The surface this nanobody covers, on a thioesterase from Actinomycetes, combines helices bearing charged and hydrophobic side chains with a valine-rich strand and nearby loops.

Target sequence: MDAYGHVNNVVYLRYLEEARVDMLFVHAPTQGASRLAEGVVVAKHEIEYLKPLRFRPEPIRVETWVTRVENASFRLAYEVRDPDVVYARAASVMVPYDLVENRPRRLLPEERKVLETFLEAA

Starting nanobody: QLQLVESGGGLVQPGGSLRLSCEASGFTVSDNDMAWYRQAPGKQRELVAFIFINGKIRYADSVKGRFTISRDNAKNTVYLQMNSLRPEDTAIYYCAKLHSDGLFGYFFYWGKGTPVTVSS

Predicted structure:
């Protein structure tokens, strides 16, 4: 919370992380996504702050979807919002990672299928 | 050093109950996203329950209304209360900690697991 009672940058990033975790590890079909839990790197992240958001007791909605699936990466988009107001928009480039070899890896076919269930037209 | 030690598994009849514990060391459970996963023989590991740092909870559809995740910050422990157990709940249950360095990536750190058998 900043000096004006608004959600600061760190809190926004936490909202986005919660939404990513929910999509990738909670809602993803179990049989196609298990290796993403072994490691994923955020290669790029951008966020646009559109309207101030105050701290409040009501939950904030974070919408998250896949915008692109590549051979060794995928892109996510986010909106932090209420029904009538968008407070922030964001995007991430995610890279599956091999922790044993300590380097990026290609998406498996089953991982691609799972990510495609969240794909939305731009 | 980071450790997750599960306990409380065992053999139970259908309809019975078990409470699993995951005692953590090397980190504070209330400062981390925590989860229970399970793996049945010949199957991939699957989510059972997830508790976020802010206290929000998610369950797999197959366990909703029967299982409850909780944490005890004073004991640095995550629990899984399992009620109305069924033979298909038979699996090794793993406690998991999400490792996240914010913007740059994440993976799960896994416990060694505690076996649960629900006999028919």
């Amino acid at each position: 919370m900043d000096a004006y009672g608004h959600v600061n940058n760190v809190v926004y990033l936490r909202y986005l992380e919660e939404a990513r975790v929910d999509m990738l590890f909670v809602h993803a079909p179990t049989q196609g996504a298990s290796r993403l839990a072994e490691g994923v790197v955020v290669a790029k992240h951008e966020i646009e702050y559109l309207k101030p958001l105050r701290f409040r007791p009501e939950p904030i909605r974070v919408e998250t979807w896949v915008t692109r699936v590549e051979n060794a990466s995928f892109r996510l988009a986010y909106e932090v919002r209420d029904p009538d107001v968008v407070y922030a928009r964001a995007a991430s480039v995610m890279v599956p990672y091999d922790l044993v070899e300590n380097r990026p890896r290609r998406l498996l076919p089953e991982e691609r299928k799972v990510l495609e269930t969240f794909l939305e037209a731009a | 050093q980071l450790q997750l030690v599960e306990s409380g598994g065992g053999l139970v009849q259908p309809g019975g109950s078990l409470r699993l514990s995951c005692e953590a060391s090397g980190f504070t459970v209330s400062d981390n996203d925590m989860a229970w996963y399970r793996q049945a023989p010949g199957k991939q590991r699957e989510l059972v329950a997830f508790i976020f740092i802010n206290g929000k909870i998610r369950y797999a559809d197959s366990v909703k209304g029967r299982f409850t995740i909780s944490r005890d910050n004073a004991k640095n422990t995550v629990y899984l209360q399992m009620n109305s157990l069924r033979p298909e709940d038979t699996a090794i249950y793993y406690c998991a900690k999400l490792h996240s360095d914010g913007l740059f990536g994440y993976f799960f750190y896994w416990g060694k697991g505690t076996p649960v058998t629900v006999s028919s």

Every structure and binding effect described here is predicted by computation, not measured. Residues are numbered sequentially along each chain, without an antibody scheme. Each round alters the reference, the best nanobody so far.

## Round 1: Y106V

The binder's Tyr106, in the CDR3 loop, hydrogen-bonds to target Arg20, lies against Phe25, Val40 and Met94, and pairs backbones with Val40. What does Y106V do? Predicted affinity falls, and the complex cannot be placed reliably. Valine is probably too short to span this patch.

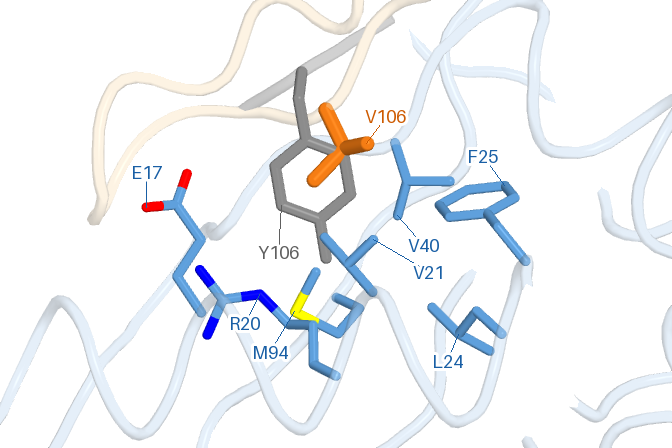
Y106V, with the old side chain gray, the new one orange, and target residues including Arg20, Phe25 and Val40 blue. In every panel, a dashed line is a polar contact in that particular model; the text counts only contacts that most of the models share.

## Round 2: F52L

In CDR2, Phe52 rests on target Glu18, Val21 and Asp22. How does F52L fare? It scores below the reference. No dependable structure emerges, but leucine may cover the helix less well than a flat ring.

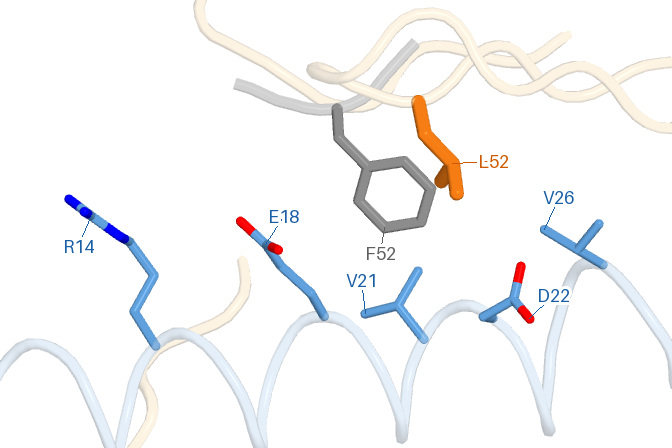
F52L beside target Glu18, Val21 and Asp22.

## Round 3: F52L/L103V/F104L/Y106F

The binder's Leu103 touches target Leu13 and His45, while its Phe104 grazes target Val41 and Val42. What if both change along with Phe52 and Tyr106, in F52L/L103V/F104L/Y106F? Predicted affinity decreases, and the binding geometry is uncertain. F52L, unfavorable alone, may contribute.

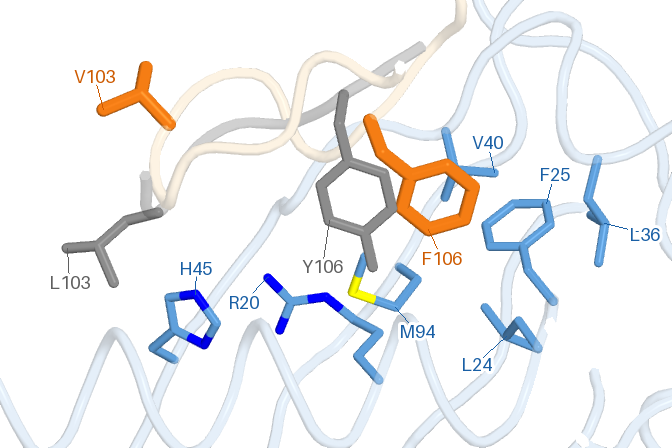
Y106F and L103V with target Arg20, Phe25 and His45.

## Round 4: D33Y

Asp33, in CDR1, forms a salt bridge with target Arg14. What follows from D33Y? Predicted affinity rises, and this becomes the reference. Tyr33 hydrogen-bonds to target Glu17 and lies against it and Val21. A ring tipped with a hydroxyl seems to suit this partly polar, partly greasy surface.

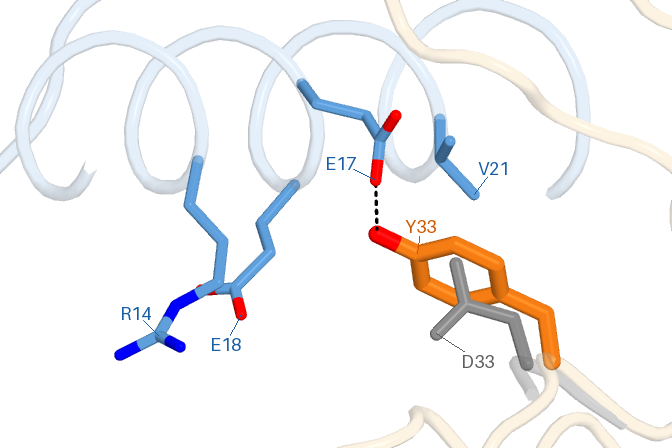
D33Y near target Arg14, Glu17 and Val21.

## Round 5: Y33N/F104L/G105P/Y106H

The binder's Gly105, like Phe104, only skims the target strand, whereas Tyr33 and Tyr106 bond to target Glu17 and Arg20, respectively. Where does Y33N/F104L/G105P/Y106H land? It scores below the reference. Pro105 reaches target Val41, Tyr97 and Leu99, but both tyrosine side-chain hydrogen bonds disappear, along with some packing, which may outweigh that gain.

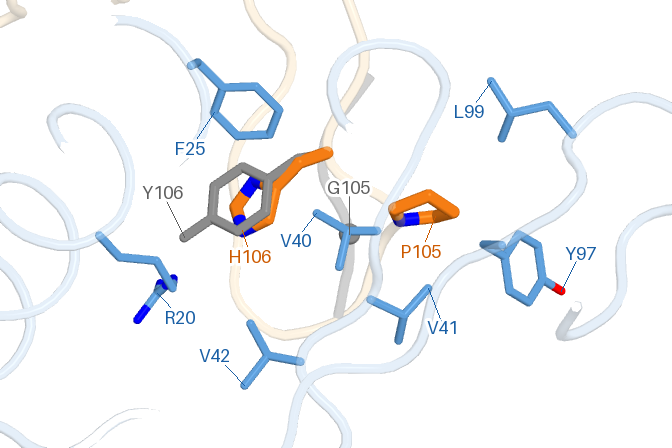
Y106H and G105P with target Phe25, Val40, Val41 and Tyr97.

## Round 6: F52Y/S100E/G102S/F108P

The binder's Ser100 and Gly102 backbone hydrogen-bond to target Glu17, its Phe108 meets target Phe25 and Ala37, and its Phe52 covers the helix. What comes of F52Y/S100E/G102S/F108P? The variant is predicted to bind more weakly. Tyr52 bonds to target Asp22 but covers less, positions 100 and 102 disengage, and Pro108 leaves target Phe25. Any of these could matter.

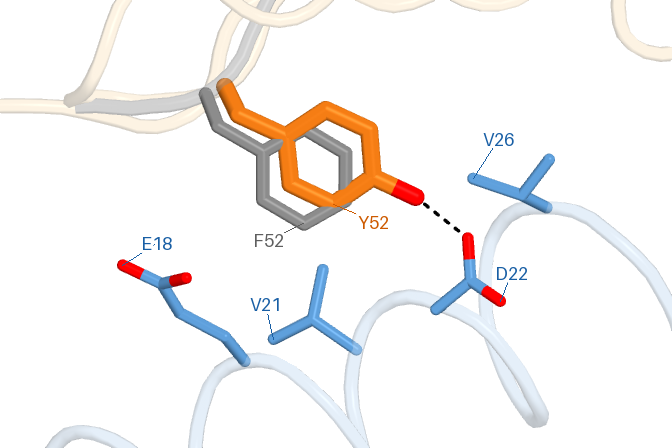
F52Y beside target Val21, Asp22 and Val26.

## Round 7: Y33F/L98H/G102K/F107W

Tyr33 and Gly102 both bond to target Glu17; the binder's Leu98 touches target Val21 and Phe25, and its Phe107 meets target Leu99. How does Y33F/L98H/G102K/F107W compare? It scores far below the reference, with no trustworthy arrangement of the complex. Losing the hydroxyl and putting polar histidine against hydrophobic residues are plausible causes.

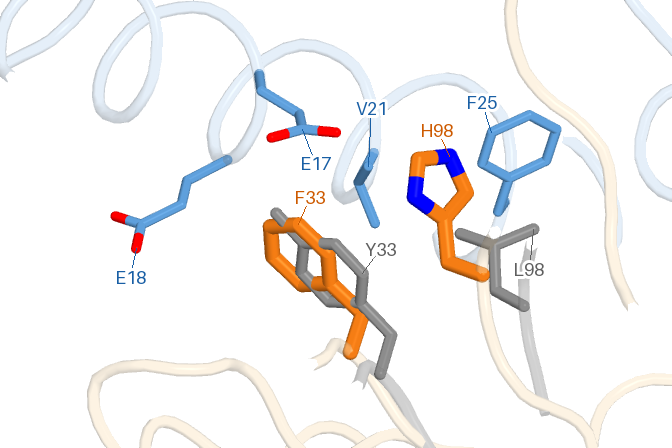
Y33F and L98H with target Glu17, Val21 and Phe25.

## Round 8: F104I

Phe104 brushes target Val41 and Val42. Does F104I make a difference? Predicted affinity is essentially unchanged, and the reference stays. Isoleucine merely grazes target Val41, suggesting that neither side chain contributes much.

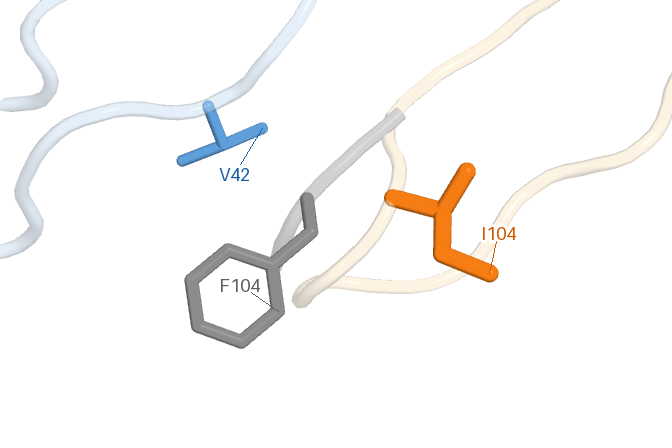
F104I beside target Val42.

## Round 9: K56Q/R58I/G105I/Y106V

In CDR2, Arg58 touches target Val26 and forms a salt bridge with Asp22, which the binder's Lys56 just reaches. What happens when these change with the strand-facing Gly105 and Tyr106, in K56Q/R58I/G105I/Y106V? Predicted affinity falls. The salt bridge goes, and Val106 keeps its backbone bond but loses target Arg20 and Met94. Both losses probably count.

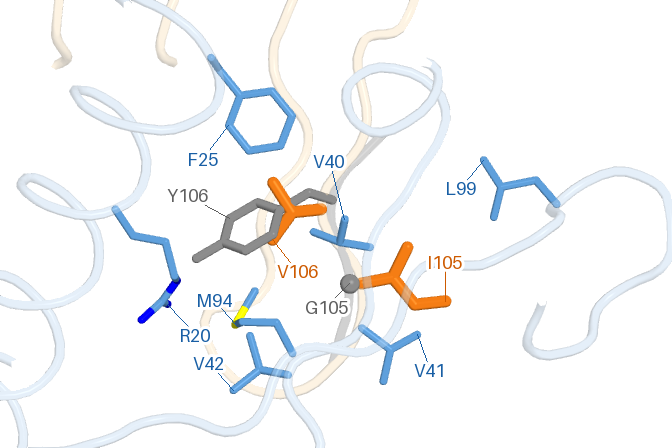
Y106V and G105I with target Arg20, Phe25, Val40 and Val41.

## Round 10: G105I

Gly105 has no side chain and passes lightly over target Val40 to Val42. What about G105I alone? Predicted affinity increases, and the substitution is carried forward. Ile105 nestles against target Val41 and Tyr97, and the binder's Phe104 now pairs backbones with target Val42. Isoleucine favors extended backbones, so it may help strand pairing while burying hydrophobic surface. Its companions in round 9 apparently masked this benefit.

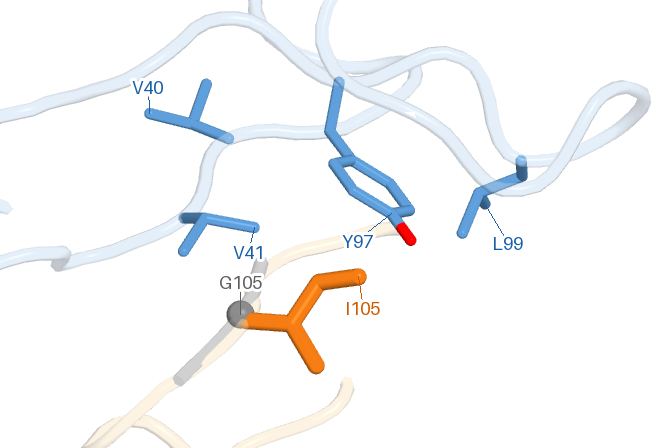
G105I near target Val41, Tyr97 and Leu99.

## Round 11: Y33R

Tyr33 bonds to target Glu17 and covers Val21. How does a positive charge, Y33R, fare here? The design is predicted to bind more weakly. Arg33 forms salt bridges with target Glu17 and Glu18, but the binder's Asn54 and Lys56 lose their links to target Glu18 and Asp22. The new charge pairs may not repay those losses and the missing ring.

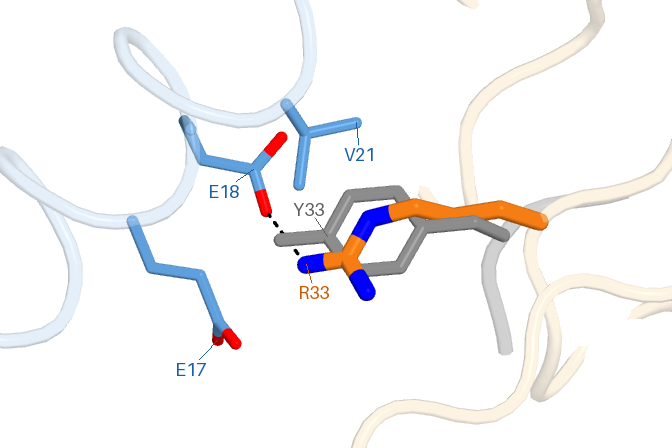
Y33R beside target Glu17, Glu18 and Val21.

## Round 12: R58L

Arg58 pairs with target Asp22 and leans on Val26. What is the effect of R58L? Predicted affinity decreases. Leucine retains the Val26 contact, so the missing salt bridge is the likely cause.

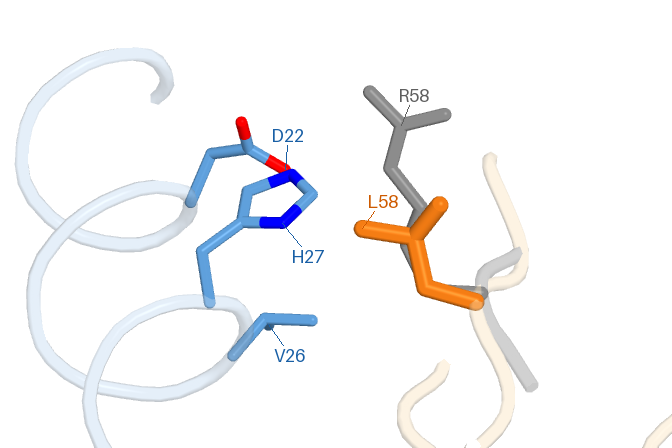
R58L with target Asp22, Val26 and His27.

## Round 13: R58Q/L98V/F104W/I105W

The binder's Arg58 and Leu98 engage target Asp22 and Val21, respectively, while its Phe104 and Ile105 line the strand. Where does R58Q/L98V/F104W/I105W rank? It scores far below the reference. Gln58 replaces the salt bridge with a hydrogen bond, Val98 loses target Val21, and Trp105 adds target Leu99. These modest shifts do not fully explain so large a drop.

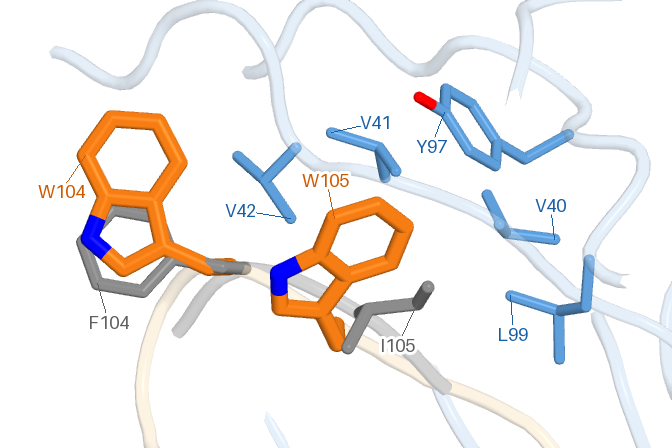
I105W and F104W with target Val41, Val42, Tyr97 and Leu99.

## Round 14: F104W

Phe104 holds target Val42 through its backbone. What does F104W do by itself? It scores about level with the reference and is not kept. Tryptophan preserves the backbone bond, which probably explains the tolerance.

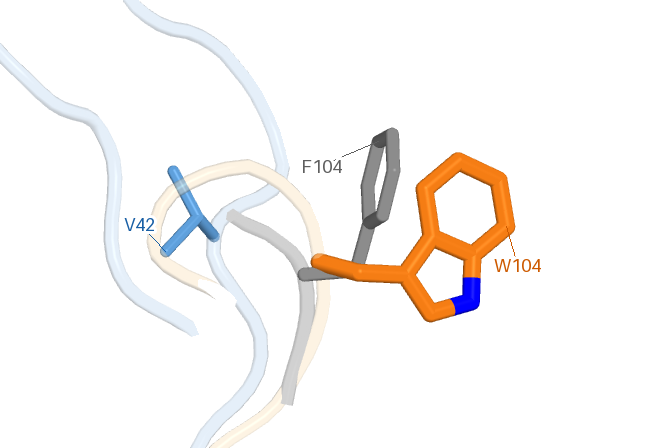
F104W beside target Val42.

## Round 15: N54S/L98V/L103F/F104Q

Asn54 hydrogen-bonds to target Glu18, Leu98 contacts target Val21 and Phe25, and Leu103 and Phe104 adjoin target Val42. What results from N54S/L98V/L103F/F104Q? The variant is predicted to bind more tightly and becomes the reference. Ser54 and Gln104 preserve the hydrogen bonds, Val98 retains target Phe25, and Phe103 makes no lasting contact. The framework's Tyr37 gains a bond to the target Phe25 backbone, perhaps because valine leaves room. That bond also appears in round 13, however, and no single substitution can be credited.

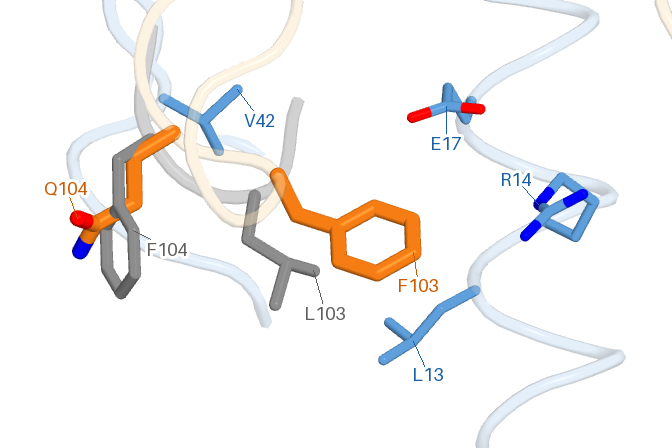
F104Q and L103F with target Leu13, Glu17 and Val42.

## Round 16: I57P/F103L/Q104L/Y106H

The binder's Ile57 and Phe103 have no steady partners, Gln104 pairs with target Val42, and Tyr106 now bonds to target Glu17. How does I57P/F103L/Q104L/Y106H do? Predicted affinity falls sharply. His106 bonds to target Arg20 instead, and the binder's Ser54 and Lys56 lose their acidic partners. Proline may distort CDR2, compounding the loss of tyrosine.

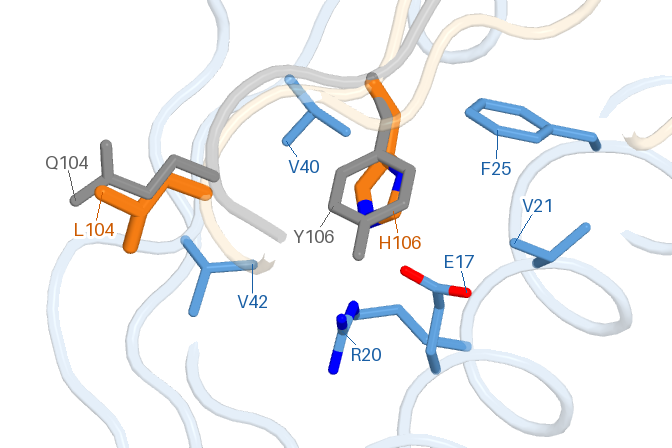
Y106H and Q104L with target Glu17, Arg20, Phe25 and Val42.

## What the predictions favor

The best design comes from round 15. It carries D33Y/N54S/L98V/L103F/F104Q/G105I and scores far above the start, with a confidently modelled interface.

Final nanobody: QLQLVESGGGLVQPGGSLRLSCEASGFTVSDNYMAWYRQAPGKQRELVAFIFISGKIRYADSVKGRFTISRDNAKNTVYLQMNSLRPEDTAIYYCAKVHSDGFQIYFFYWGKGTPVTVSS

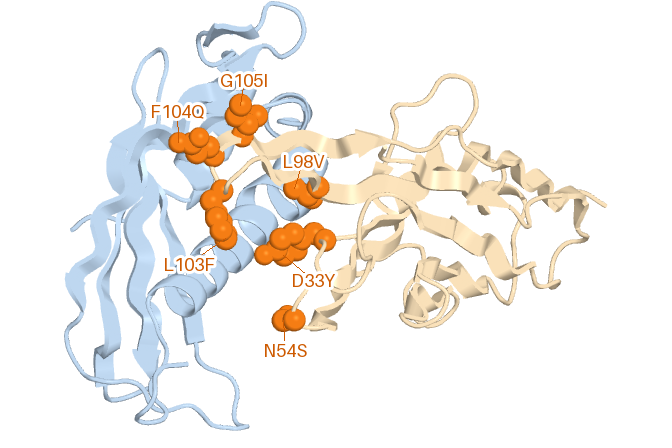
The final complex, with the target pale blue, the binder pale orange, and side chains differing from the start as orange spheres.

Against the target's helical face, the predictions favor aromatic rings flanked by polar partners: tyrosine at binder position 33, phenylalanine at 52, a small hydrogen-bonding residue at 54, and arginine at 58 for target Asp22. The binder's Phe50, Lys56, Val98, Phe107 and Phe108 add contacts, though none is tested alone.

Along the target strand, they favor backbone pairing, with isoleucine at binder position 105 and tyrosine at 106. Position 104 works through its backbone and tolerates varied side chains.

The changes to avoid are replacing Tyr106, removing the ring at 33 or 52, and neutralizing position 58. Even beside the target's glutamates, tyrosine at 33 is predicted to serve better than a positively charged arginine.